# Tuning a nanobody against a halobacterial output domain-containing protein

The starting design was a nanobody of 120 residues, set against a bacterial halobacterial output domain-containing protein.

Target sequence: MEPKFEKDVKYRLTREVDACVVDGQNCVLQNDIDLNAETVLTFVEANEDGFVFSNEEGTNYRLHADDIDAVEEA

Starting nanobody sequence: QVQLQESGGGLVQPGGSLRLSCAASGSDSSAFLMGWYRQTPGNQRELVATITSSGRTRYADSLKGRFTISRENAENTVYLQMNSLKPEDTAIYYCKYIFVDSDHTVFDYWGQGTQVTVSS

Here is the predicted structure of the unmutated complex.
């Protein structure tokens, strides 16, 4: 059994996905952010609204749960 | 070890209906997300519908209105009601479950697929 996402592991987007920017409390700071294919992000957590990833600047992006297959290990 | 079993596929005439089922065994917890995908030869699997543990649904735009996803949490089972079937709906339909453990590790599992054929 191999995990799909592990905390603090880097992943790469295989296609453009729609996301929102969230704070540490999962509150939306900005909607409708398009993340380009090949963007590299670090997995933070899964929550009831989706999957949270961070970039190198510390920005948290929440992706929709059904975009799980648009993400692969970098 | 989680195992998924699909059922309900088969041959149906255009305009007909089918109800697909997928049950998960070997898990102590409810799935974080359940979904249906489909695949035709030579193509990548495409999303059909997903449903979260809270009941939030999402459908591929081209299929909206004809298919309905639902879940039964007590039995870790997902359903796809397919109405007004068209020949272009012919595909292998796969269920997919997503589980999340207490360490935020995400696992996904695929079913083996069930054939749906829409032909007169």
């Amino acid at each position: 059994m191999e995990p799909k996402f592990e905390k603090d592991v880097k992943y790469r987007l295989t296609r453009e996905v729609d996301a929102c920017v969230v704070d540490g409390q999962n509150c939306v700071l900005q909607n409708d952010i398009d993340l380009n294919a090949e963007t590299v992000l670090t997995f933070v957590e899964a929550n009831e609204d989706g999957f949270v990833f961070s970039n190198e600047e510390g920005t948290n992006y929440r992706l929709h749960a059904d975009d799980i297959d648009a993400v692969e290990e970098a | 070890q989680v195992q998924l079993q699909e059922s309900g596929g088969g041959l149906v005439q255009p305009g007909g209906s089918l109800r697909l089922s997928c049950a998960a065994s070997g898990s102590d917890s409810s799935a974080f997300l359940m979904g249906w995908y489909r695949q035709t030869p030579g193509n990548q699997r495409e999303l059909v519908a997903t449903i979260t543990s809270s009941g939030r649904t999402r459908y591929a735009d081209s299929l909206k209105g004809r298919f309905t996803i639902s879940r039964e949490n007590a039995e870790n089972t997902v359903y796809l009601q397919m109405n007004s079937l068209k020949p272009e709906d012919t595909a292998i339909y796969y269920c997919k479950y997503i589980f999340v453990d207490s360490d935020h590790t995400v696992f996904d599992y695929w079913g083996q697929g069930t054939q749906v054929t829409v032909s007169s």

All structures and binding changes were computed, and none was measured in the lab. Residues are numbered sequentially along each chain, without an antibody numbering scheme.

The binder's CDR3 loop lay along the target's N-terminus. There its Val106 formed backbone hydrogen bonds with target Lys4 and Phe5 and rested against target Phe43 and Phe51. In CDR1, Phe32 met target Asn47, Glu48 and Phe51. Binder Arg58 and Lys96 formed salt bridges to an acidic target loop, at Asp66 and Asp69 respectively.

## 1. Ser54 to Asn and Asp108 to Glu

This variant's predicted grip on the target was tighter than the starting design's. In CDR3, Asp108 had rested against target Lys4. Glu, one carbon longer, added a salt bridge to it, although it stayed near the like charge of target Asp69. In CDR2, Asn54 only grazed target Glu48, where Ser had made no steady contact. The salt bridge may have helped, but neither mutation was tested alone. Both were carried forward.

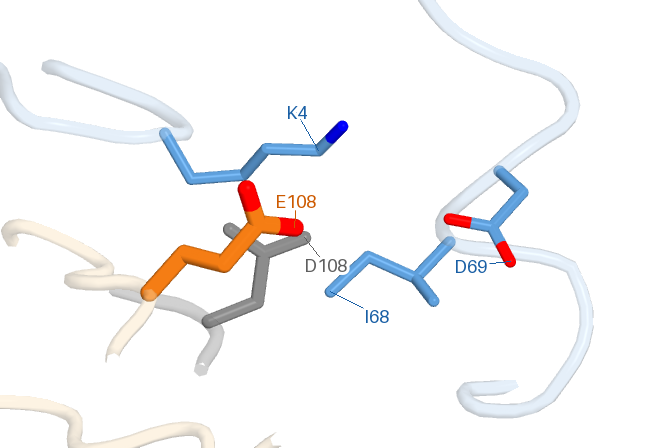
Asp108 to Glu, with the old side chain in gray, the new in orange, and target Lys4, Ile68 and Asp69 in blue. Here and below, any dashes link polar atoms that lie close in one sampled model; a bond that most other predictions lack is treated as absent in the text.

## 2. Arg56 to Ser and Glu108 to Arg

These mutations sharply lowered predicted affinity relative to the best design so far. Arg56 in CDR2 had lain against target His64 and paired with Asp66, which Ser is probably too short to do. Arg108 would bring a positive charge toward target Lys4. Either could have hurt, but the variant could not be placed reliably on the target.

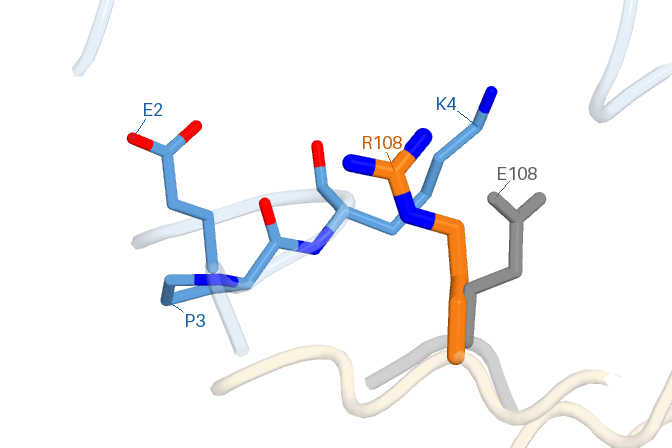
Glu108 to Arg, overlaid on the earlier pose beside target Glu2, Pro3 and Lys4.

## 3. Arg58 to Asn and Glu108 to Tyr

With this pair, the binder's modelled affinity fell steeply, and no dependable binding arrangement emerged. Arg58 in CDR2 had touched target Asp66 and formed a salt bridge with Asp67, while Glu108 had paired with target Lys4. Removing both charges plausibly weakened two parts of the interface at once.

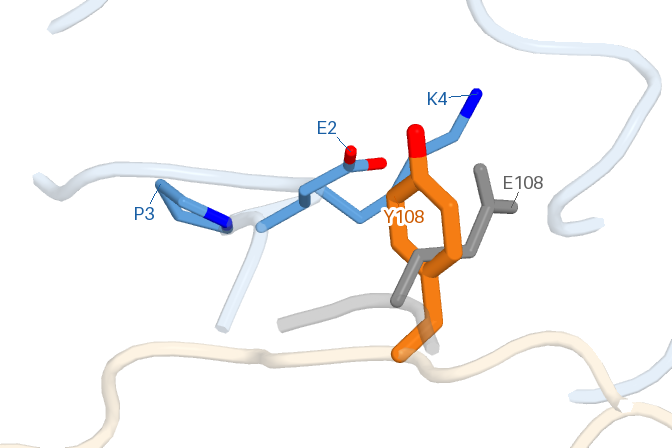
Glu108 to Tyr, near target Glu2, Pro3 and Lys4.

## 4. Val100 to Ile and His104 to Gly

Within CDR3, these changes decreased predicted affinity. Ile100 sat against target Ala46 just as Val had. His104 had leaned on target Glu45 and hydrogen-bonded to the backbone of Ala46, whereas Gly merely brushed target Phe43. Losing the histidine seems the likelier cause, especially since glycine also makes a loop more flexible.

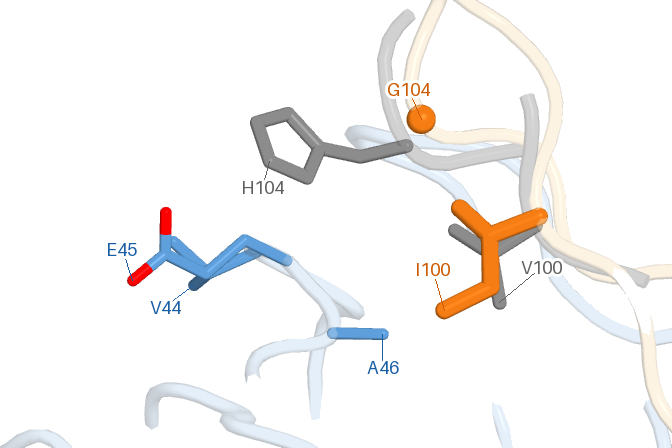
His104 to Gly and Val100 to Ile, beside target Val44, Glu45 and Ala46.

## 5. Val106 to Glu and Phe107 to Gln

The variant's computed hold on the target was far looser, and its position was uncertain. Val106 had nestled among target Phe5, Phe43 and Phe51, and Phe107 had covered target Pro3. Burying a charge among aromatic rings is usually costly, and Gln offers less nonpolar surface to a proline, so both mutations may have contributed.

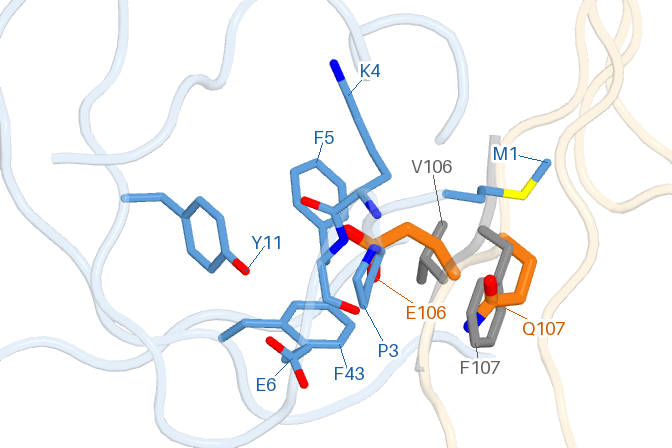
Val106 to Glu and Phe107 to Gln, overlaid on the earlier pose near target Pro3, Lys4, Phe5 and Phe43.

## 6. Leu33 to Val and Glu108 to Gln

Together, these mutations greatly lowered expected affinity. Leu33 in CDR1 had contacted target Ala65, which the shorter Val might not reach. Gln keeps the size of Glu but lacks the charge that had paired with target Lys4. With no reliable model of the complex, the size of the loss went unexplained.

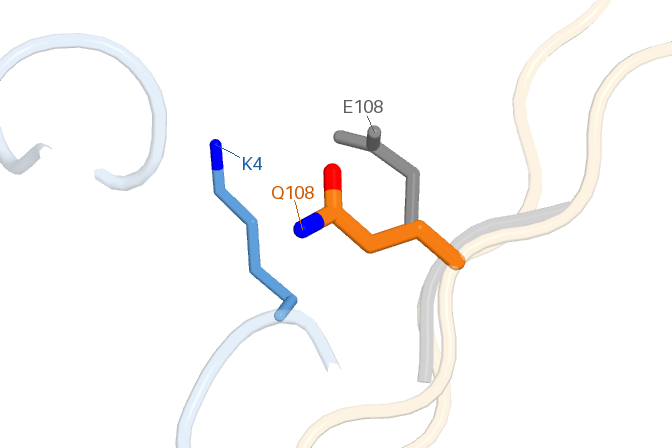
Glu108 to Gln, overlaid on the earlier pose next to target Lys4.

## 7. Phe32 to Tyr and Tyr109 to Val

With these mutations, predicted affinity stayed about where it was. Tyr32 kept the ring's contacts with target Ala46, Phe51 and Ala65, and hydrogen-bonded to the backbone of Asn47 and Gly50, which Phe had simply touched. Val109 met target Met1 as Tyr had. New hydrogen bonds often just replace bonds to water, which may explain the lack of gain. Neither mutation was kept.

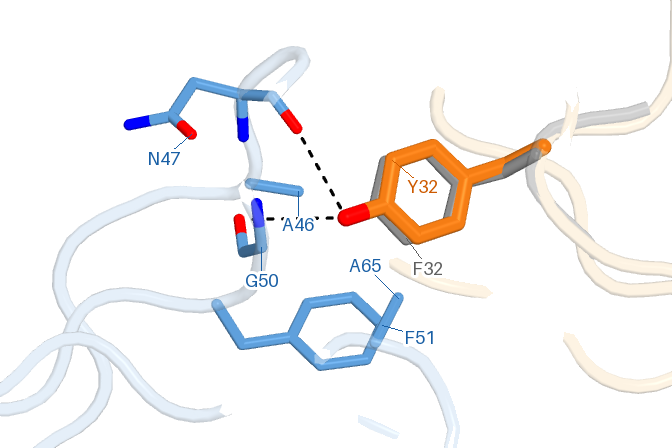
Phe32 to Tyr, among target Ala46, Asn47, Gly50, Phe51 and Ala65.

## 8. Val106 to Ile

This single change decreased the binder's predicted affinity drastically and left it without a trustworthy placement. Ile is hydrophobic and branched like Val, with only one more carbon. The space among target Phe5, Phe43 and Phe51 therefore appeared tightly limited. Extra bulk might also pry apart the backbone hydrogen bonds to target Lys4 and Phe5.

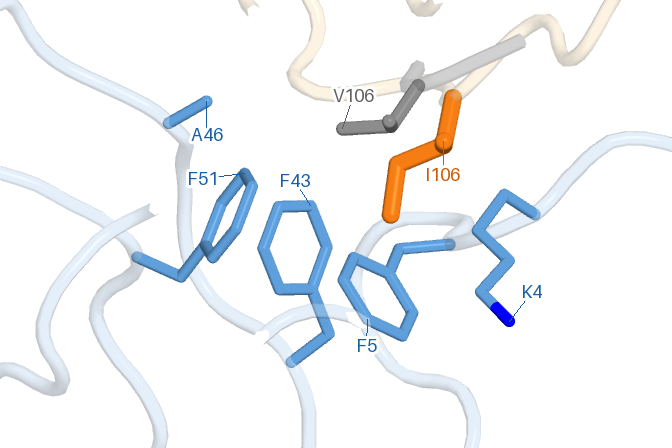
Val106 to Ile, overlaid on the earlier pose among target Lys4, Phe5, Phe43 and Phe51.

## 9. Val100 to Leu and Val106 to Trp

The modelled grip was much looser than that of the best design so far, and no convincing complex formed. Trp probably overfilled the aromatic site that had not accepted Ile. Any effect of Leu100, where Val had touched target Ala46, could not be separated out.

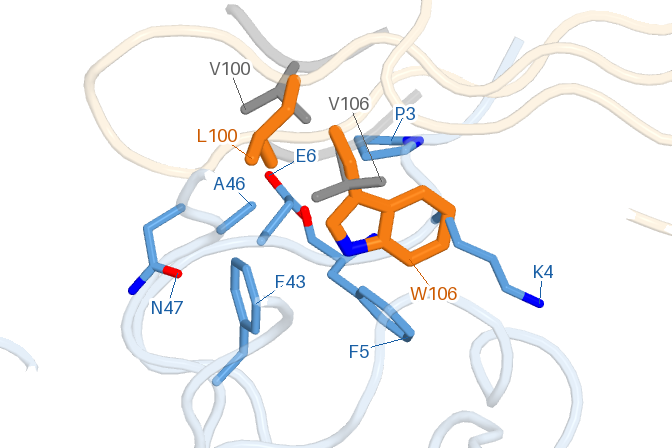
Val106 to Trp and Val100 to Leu, overlaid on the earlier pose near target Phe5, Phe43 and Ala46.

## 10. Lys96 to Val and Ile98 to Ser

These CDR3 mutations lowered computed affinity by a large margin. Val96 lost the salt bridge to target Asp69, and the hydrogen bond from binder Tyr37 to that residue also disappeared. Ser98 scarcely reached target Ile68, against which Ile had rested. Losing a charge pair and a hydrophobic contact together probably loosened the hold on this loop.

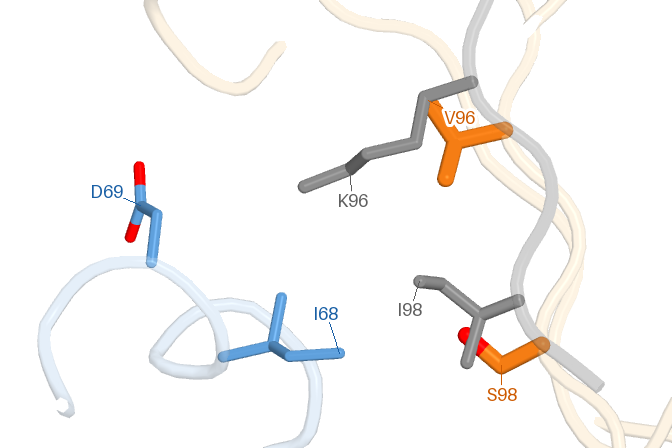
Lys96 to Val and Ile98 to Ser, facing target Ile68 and Asp69.

## 11. Phe32 to Leu and Arg58 to Lys

With this pair, predicted affinity rose. Leu32 retained contact with target Phe51 and Ala65, eased away from Ala46, Asn47 and Gly50, and met Glu48. Lys58 behaved like Arg, touching target Asp66 and pairing with Asp67 while staying near the like charge of Arg15. Binder Phe107 also regained contact with target Glu2. These shifts did not clearly explain the gain. Both mutations joined the best design so far.

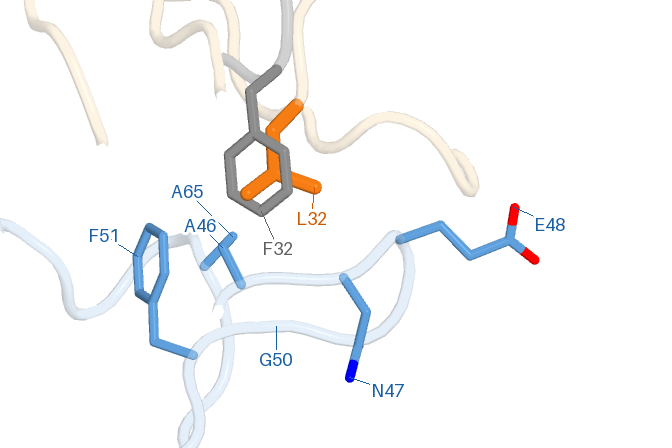
Phe32 to Leu, near target Ala46, Glu48, Phe51 and Ala65.

## 12. Ile98 to Val

Within CDR3, this small change increased predicted affinity. Val98 still lay against target Ile68, and binder Glu108 now reached that residue too, while binder Leu32 drew back from target Phe51. Trimming one carbon may have let the loop settle more closely around target Ile68. The mutation was carried forward.

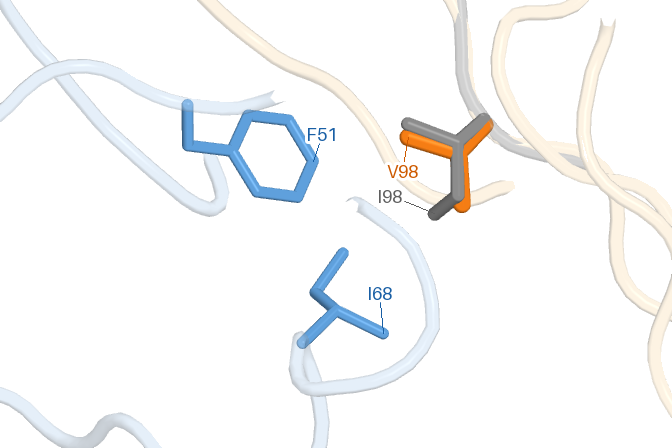
Ile98 to Val, with target Phe51 and Ile68.

## 13. Arg56 to Ile

This variant's expected hold was far weaker. Arg56 had lain against target His64 and Asp66, forming a salt bridge with the latter. Ile hardly touched Asp66, and binder Thr52 lost its contact there as well. The site seemed to need a long, positively charged side chain.

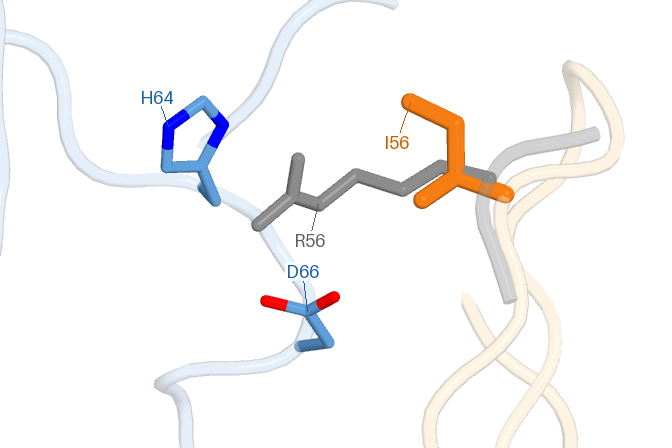
Arg56 to Ile, beside target His64 and Asp66.

## 14. Arg56 to Lys and Val98 to Asn

The two mutations cut predicted affinity severely. Lys56 preserved the salt bridge to target Asp66 but lost the packing against it and His64. Binder Leu33, Thr52 and Lys58 also lost interactions with target Asp66. Asn98 still met target Ile68, but set a polar amide against a hydrocarbon. Charge alone may not suffice at position 56, though Asn98 could also account for the loss.

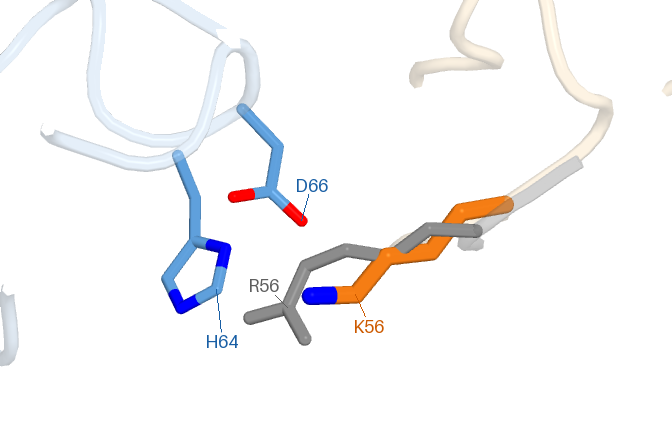
Arg56 to Lys, beside target His64 and Asp66.

## 15. Leu32 to Asn

With Asn here, modelled affinity fell a long way. Leu32 had only lightly touched target Ala46, Asn47, Glu48, Phe51 and Ala65. Asn rested on target Phe51 and hydrogen-bonded to the backbone of Asn47, so the contacts alone did not explain the fall. Since Phe, Tyr and Leu had all been tolerated, the position may need a sizeable nonpolar surface.

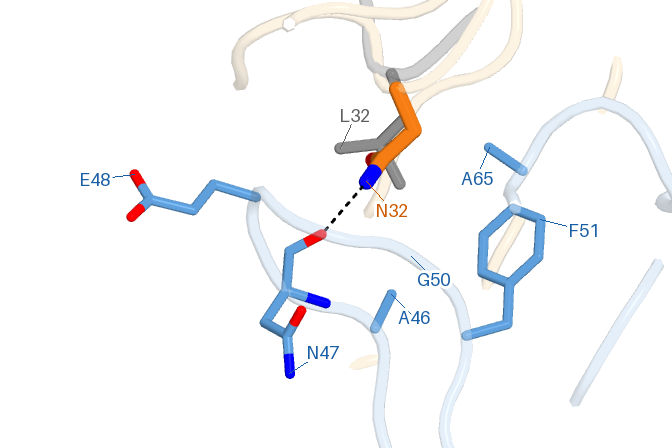
Leu32 to Asn, near target Ala46, Asn47, Phe51 and Ala65.

## 16. Ser53 to Leu and Glu108 to Ile

These changes did not appreciably alter the binder's predicted affinity, and neither was kept. Leu53 traded a hydrogen bond to the backbone of target Glu48 for packing against that residue. Ile108 kept the contacts with target Lys4 and Ile68 and removed the like charge near Asp69, although binder Tyr37 no longer leaned on that aspartate. Glu108 had already lost its salt bridge by this stage, so its charge appeared dispensable here.

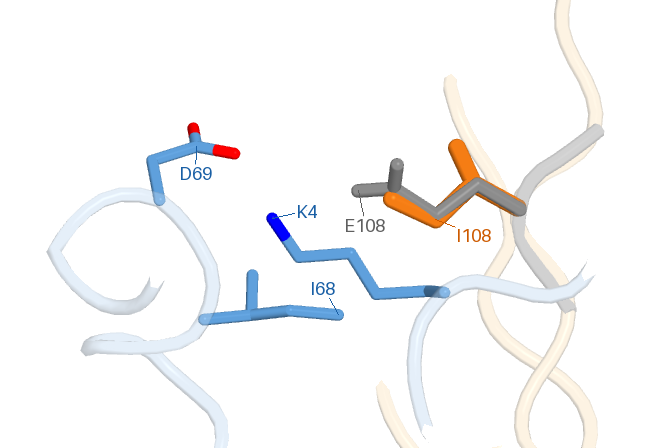
Glu108 to Ile, with target Lys4, Ile68 and Asp69.

## The final design and what the target wants

Variant 12 was the best overall and was predicted to bind far better than the start. It carried Phe32 to Leu, Ser54 to Asn, Arg58 to Lys, Ile98 to Val and Asp108 to Glu.

Final sequence: QVQLQESGGGLVQPGGSLRLSCAASGSDSSALLMGWYRQTPGNQRELVATITSNGRTKYADSLKGRFTISRENAENTVYLQMNSLKPEDTAIYYCKYVFVDSDHTVFEYWGQGTQVTVSS

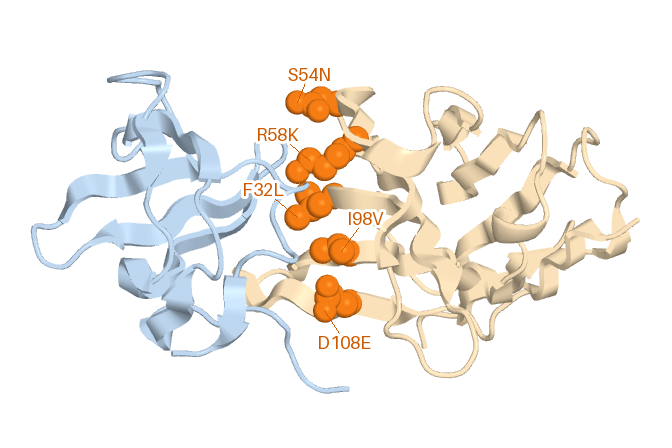
The final complex, with the target in pale blue, the binder in pale orange, and side chains that differ from the start as orange spheres.

The predictions favored positive side chains facing the target's acidic loop: binder Arg56 at Asp66, Lys58 at Asp67 and Lys96 at Asp69. The evidence was clearest for Arg56, the only one of these mutated alone. They also favored small hydrophobic residues in CDR3, with Val106 among the target's phenylalanines and Val98 against target Ile68. Binder position 32 suited Leu or an aromatic ring, and His104 seemed worth keeping. Position 108 accepted Glu or Ile, while Arg, Tyr and Gln appeared there only in pairs that fared badly.

The predictions argued against enlarging or charging binder position 106, stripping positive charge from the residues facing the acidic loop, and placing small polar side chains at positions 32 or 98.